Fitting a Helical Minibinder to Plant Initiation Factor 4E

The target is eukaryotic translation initiation factor isoform 4E from seed plants (Spermatophyta), a protein that recognizes the cap on messenger RNA. The sequence used here may be one domain of it.

Target sequence: MATEAPIEATEVPPASATETVAKQPHKLERRWTFWFDNQSKPKQGAAWGSSLRKAYTFETVEEFWSLYDQIFKPSKLTANADFHLFKAGIEPKWEDPECASGGKWTVTSSRKANLETMWLETLMALVGEQFDESEEICGVVASVRRSQDKLSLWTKTASNEAIQMSIGRKWKEIIDAEKISYSFHDDSKRERSAKSRYTV

The binder is a 73-residue minibinder built from three helices.

Starting design: MRRYYTMLALAIEAYEAAKEAYEKADDEKKEEVKKAIEEIKEKIEEVKKSGKFSWKDYKFFLLMWRFIYRFMQ

In the starting pose, helices 1 and 3 hold the target. On helix 3, the binder's W55, K59, L62 and L63 lie against target helices, touching residues such as W65, E121 and M124. Y58 hydrogen-bonds to the target's backbone at M124 and G128, and R66 forms a salt bridge with the target's D69. On helix 1, R3 pairs with the target's D132 and E13 hydrogen-bonds to its H26. No binding was measured: every structure and every outcome below comes from a structure prediction model. Each mutant is compared with the baseline, the best design so far.

1. Does the E13R variant lose affinity for the target? No, affinity is predicted to be preserved, and the baseline stays as it is. E13 sits on helix 1, where it hydrogen-bonds to the target's H26 and rests against it. R13 gives that up, and the pose shifts. The arginine instead hydrogen-bonds to the target's backbone at V21 and Q24 and forms a salt bridge with E62. Probably the new polar partners make up for the old one, even though the charge is reversed.

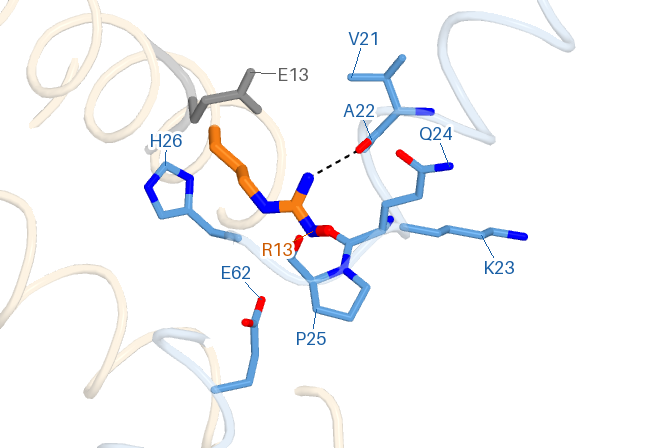
Close-up of E13R, with the old side chain in gray, the new one in orange and target residues including V21, Q24, H26 and E62 in blue. The close-ups each come from a single predicted structure, whose polar contacts are dashed; the text goes by what most predictions agree on, which may be fewer bonds.

2. Is this binder a worse binder after T6R and M7D together than the baseline is? No, it is predicted to bind far better, and the double mutant becomes the new baseline. Both residues are on helix 1, and in the starting design T6 and M7 make only slight contact with the target's E29 and G128. R6 now hydrogen-bonds to the target's backbone at G128 and E129, while D7 hydrogen-bonds to the side of the loop at Q130. R3 loses its hydrogen bond to the backbone of E129. A likely reason for the gain is that two polar side chains now engage a polar loop, but the mutations came together, so their shares can't be separated.

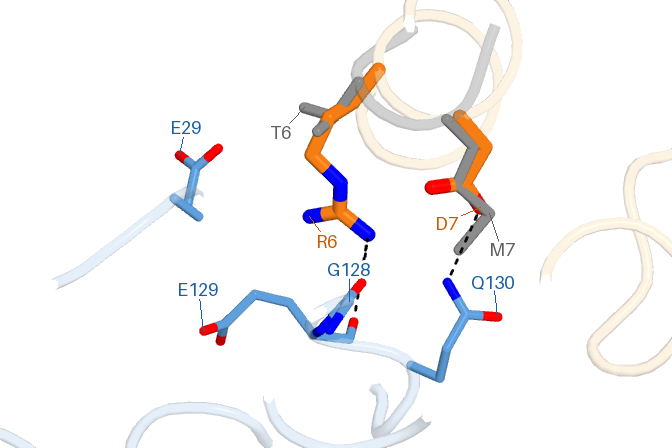
Close-up of T6R and M7D, with the target's E29, G128, E129 and Q130.

3. True or false: relative to the baseline, Y58F would favor binding to the target. False; binding is predicted to be unaffected, so the baseline keeps its tyrosine. Y58, on helix 3, hydrogen-bonds to the target's backbone at M124 and G128 and packs against M124, G128 and Q130. F58 lacks the hydroxyl and loses those hydrogen bonds, but its ring still lies on G128 and Q130. E13 also loses its hydrogen bond to H26. It seems that the aromatic ring matters more here than the hydroxyl.

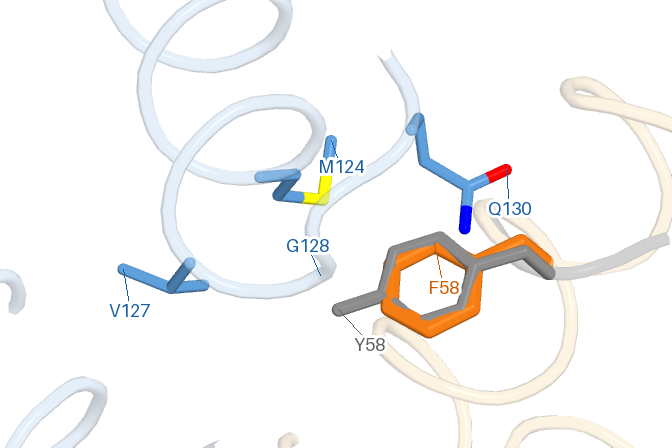
Close-up of Y58F, with the target's M124, V127, G128 and Q130.

4. If you tried E13L in the binder, what outcome for binding would you anticipate? A decline, according to the prediction, so the baseline is unchanged. L13 still rests against the target's H26, but the hydrogen bond that E13 makes there is gone. Leucine can't replace it with another polar contact, as the arginine in the first mutant does, and that may be why it fares worse.

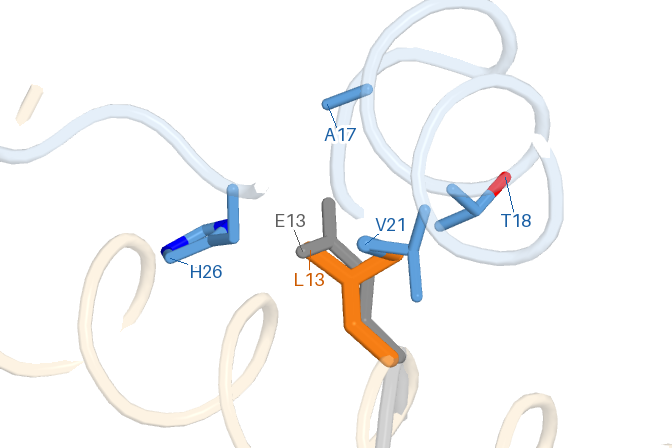
Close-up of E13L, with the old binder laid onto the new pose and the target's A17, T18, V21 and H26 drawn.

5. If the binder carried Y58K, would its binding to the target get stronger? No, it is predicted to weaken instead, and by a large margin; the baseline stands. K58 loses both the backbone hydrogen bonds and the packing of Y58, keeping only faint contact with the target's G128, E129 and Q130. The pose shifts, and helix 1 suffers too: R3 loses its salt bridge with D132, and D7 its hydrogen bond to Q130. New contacts, including a salt bridge from R6 to E29, don't rescue the design. Since phenylalanine is tolerated here, the missing aromatic ring is the likeliest cause.

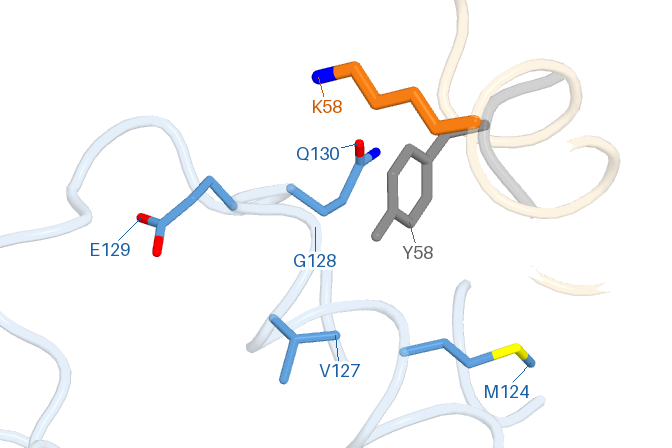
Close-up of Y58K, with the target's M124, V127, G128, E129 and Q130.

6. Does the variant with E20D and R66V lose affinity for the target? Yes, affinity is predicted to be lost, and the baseline is kept. On helix 1, E20 forms a salt bridge with the target's K23; D20, with the same charge on a shorter side chain, makes no lasting contact. On helix 3, R66 packs on the target's W65 and pairs with D69, while V66 keeps only the packing. The neighboring L62 also loses its contact with V61 and its backbone hydrogen bond to W65. Losing two salt bridges may explain the decline, although R70 picks up a new one with D69. The pair doesn't show which mutation is responsible.

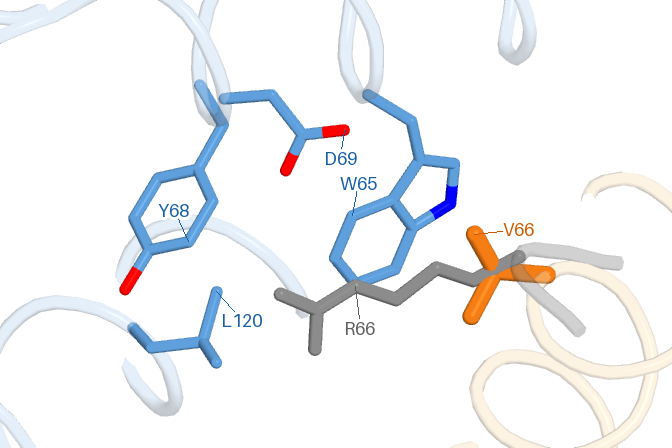
Close-up of R66V, with the target's W65, Y68, D69 and L120.

7. Is this binder a worse binder after L62M than the baseline is? No, it is predicted to bind better, and M62 joins the baseline. L62, on helix 3, packs on the target's V61, W65 and M124, and its backbone hydrogen-bonds to W65. M62 keeps all of this and adds contact with F64 as the pose shifts. The longer, flexible methionine probably covers more of this greasy surface. One apparent drawback is that R3 now lies near the target's K170, which is also positive.

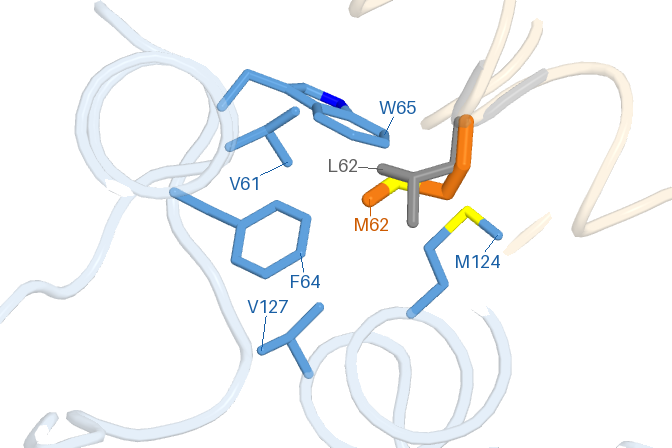
Close-up of L62M, with the old binder laid onto the new pose and the target's V61, F64, W65, M124 and V127 drawn.

8. True or false: relative to the baseline, K35E with E38H would favor binding to the target. False; binding is predicted to be unaffected, and neither mutation is carried forward. Both positions are on helix 2, and neither the old side chains nor the new ones hold any lasting contact with the target. With nothing gained or lost at the interface, little change is what one would expect.

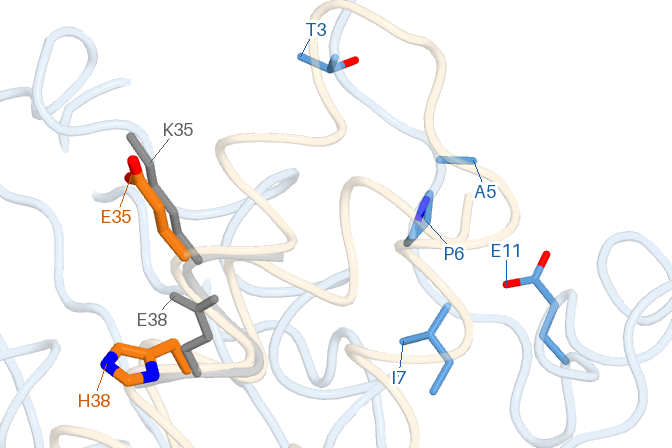
Close-up of K35E and E38H, with the target's T3, A5, P6, I7 and E11.

9. If you tried E38N in the binder, what outcome for binding would you anticipate? Essentially no change, the model predicts, so E38 remains in the baseline. Asparagine removes the negative charge, yet like the glutamate it makes no lasting contact with the target. The pose shifts somewhat, without a predicted benefit or cost.

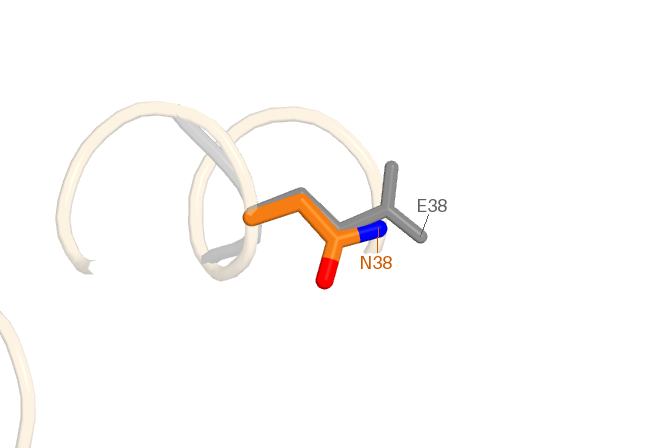
Close-up of E38N, with the old binder laid onto the new pose; no target residue is close enough to be drawn.

10. If the binder carried E16P and E39K, would its binding to the target get stronger? No, binding is predicted to stay about the same, and the baseline is retained. E16, on helix 1, only grazes the target's K23, and P16 doesn't touch the target. Position 39, on helix 2, is free of lasting contact before and after. The pose shifts and contacts are traded: R6 gains a salt bridge with E29 but loses its hydrogen bond to the backbone of E129, while R3 gains one there. These exchanges may roughly cancel. Proline often disturbs helices, so an unchanged binding prediction shouldn't be read as proof that the fold is safe.

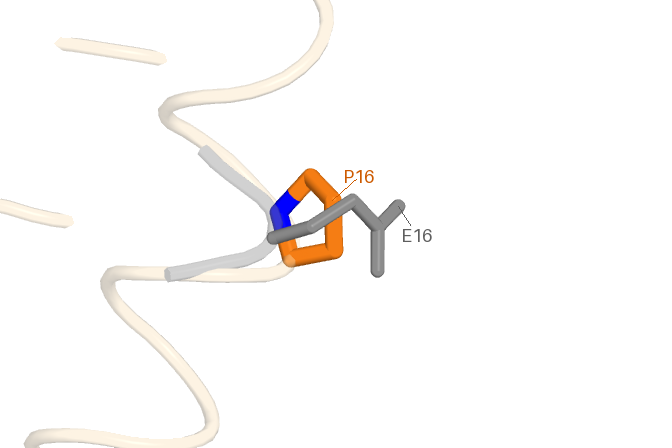
Close-up of E16P, with the old binder laid onto the new pose; no target residue is close enough to be drawn.

11. Does the E38L variant lose affinity for the target? No, affinity is predicted to be preserved, and the baseline doesn't change. L38 is greasy where E38 is charged, but neither makes lasting contact with the target. A hydrophobic side chain with nothing to cover probably adds nothing to binding.

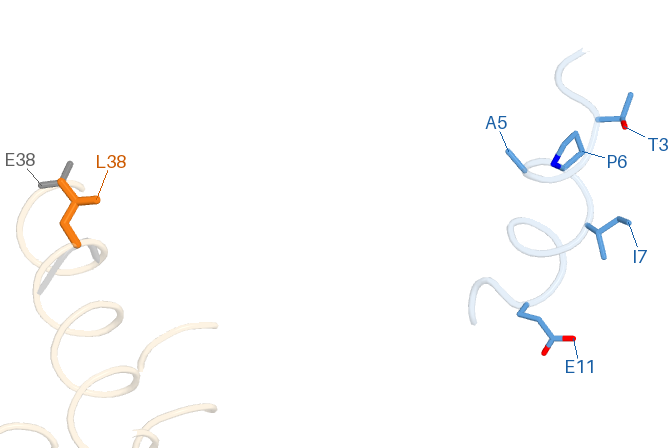
Close-up of E38L, with the target's T3, A5, P6, I7 and E11.

12. Is this binder a worse binder after E23I and R66V than the baseline is? No, it is predicted to bind about the same, and the baseline stays put. Position 23, on helix 1, has no lasting contact with either residue. R66 packs on the target's W65 and Y68 and pairs with D69; V66 keeps only the packing on W65. M62 loses its backbone hydrogen bond to the target's W65, while the binder's own W65 gains packing on that residue. The contacts don't fully explain why so much loss costs so little. Still, R66V needn't be harmful in this baseline, at least alongside E23I.

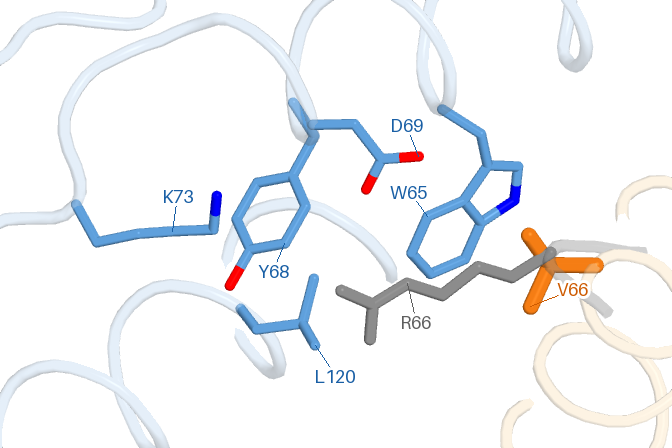
Close-up of R66V, with the target's W65, Y68, D69, K73 and L120.

13. True or false: relative to the baseline, R66H with Y69H would favor binding to the target. False; binding is predicted to be unaffected, and both original residues stay. Both positions are on helix 3. H66 still packs on the target's W65 and Y68, and it replaces the arginine's salt bridge to D69 with a hydrogen bond. Y69 packs on W65 and S66 and hydrogen-bonds to D69, whereas H69 packs on E62 and W65 and hydrogen-bonds to S66. Histidine is both aromatic and polar, which may be why it can stand in at these positions.

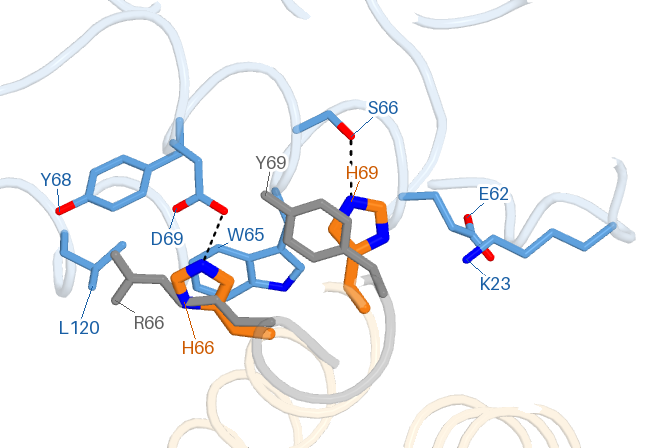
Close-up of R66H and Y69H, with target residues including E62, W65, S66, Y68 and D69.

14. If you tried E38R in the binder, what outcome for binding would you anticipate? Essentially no change is predicted, and the baseline keeps E38. Arginine reverses the charge and is longer, yet it finds no lasting contact with the target either. The pose shifts slightly, but this part of helix 2 still seems too detached for its side chain to matter.

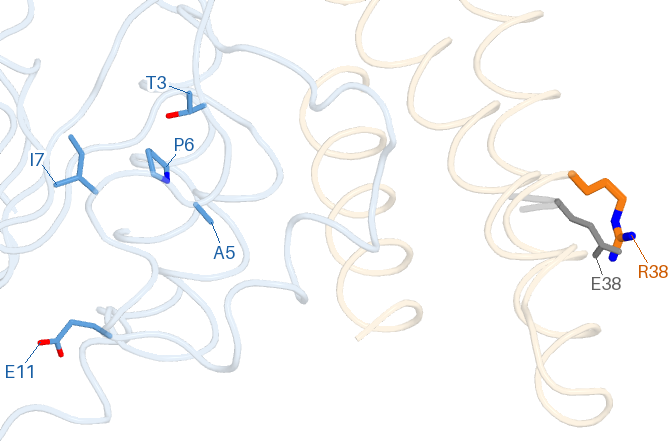
Close-up of E38R, with the target's T3, A5, P6, I7 and E11.

15. If the binder carried R3L, would its binding to the target get stronger? No, it is predicted to weaken instead, so R3 stays. R3, on helix 1, forms a salt bridge with the target's D132 and hydrogen-bonds to the backbone of Q130. L3 loses both and packs on H26 and V61 instead, as the pose shifts. R6 and D7 also lose hydrogen bonds, to the backbone of G128 and to Q130. Leucine removes the nearby like charge with K170, but that relief apparently doesn't repay the lost polar contacts.

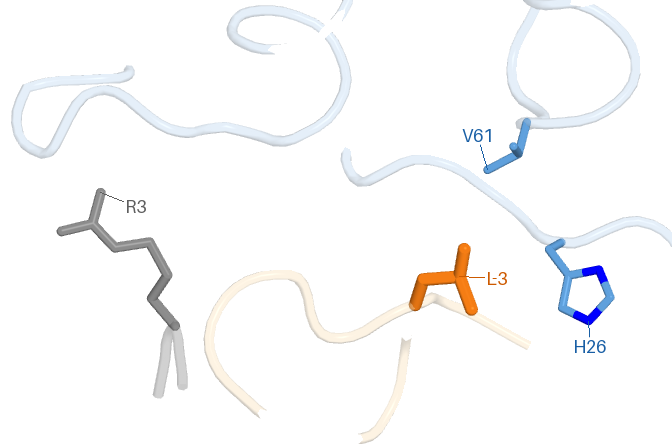
Close-up of R3L, with the old binder laid onto the new pose and the target's H26 and V61 drawn.

The best design is therefore the starting one with T6R, M7D and L62M. It is predicted to bind far better than the start, and the model is confident in its pose.

Final design: MRRYYRDLALAIEAYEAAKEAYEKADDEKKEEVKKAIEEIKEKIEEVKKSGKFSWKDYKFFMLMWRFIYRFMQ

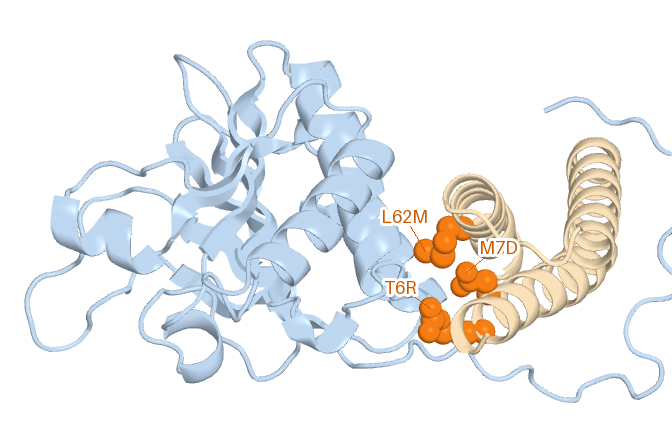
The whole final complex, with the target in pale blue, the binder in pale orange and the side chains that differ from the start as orange spheres.

What the predictions favor is a binder that treats this target as two surfaces. The loop at G128 to D132 calls for polar and charged side chains from the start of helix 1: arginine at 3, and arginine and aspartate at 6 and 7, a pair tested only together. Leucine at 3 is best avoided. At position 13, near H26, glutamate and arginine both serve, while leucine is predicted to do worse. The helical surface around V61, F64, W65 and M124 favors greasy contact from helix 3, with methionine at 62 preferred over leucine. Position 58 wants an aromatic ring, tyrosine or phenylalanine, and lysine there is the most damaging choice seen. W55, K59 and L63 also touch this side of the target but were never varied, so their importance is only presumed. Position 66 is more forgiving: histidine and valine each appear in a neutral pair, though valine also appears in a harmful one. Position 38 faces no lasting partner, and no side chain tried there changes the prediction, so effort is better spent where the binder meets the target.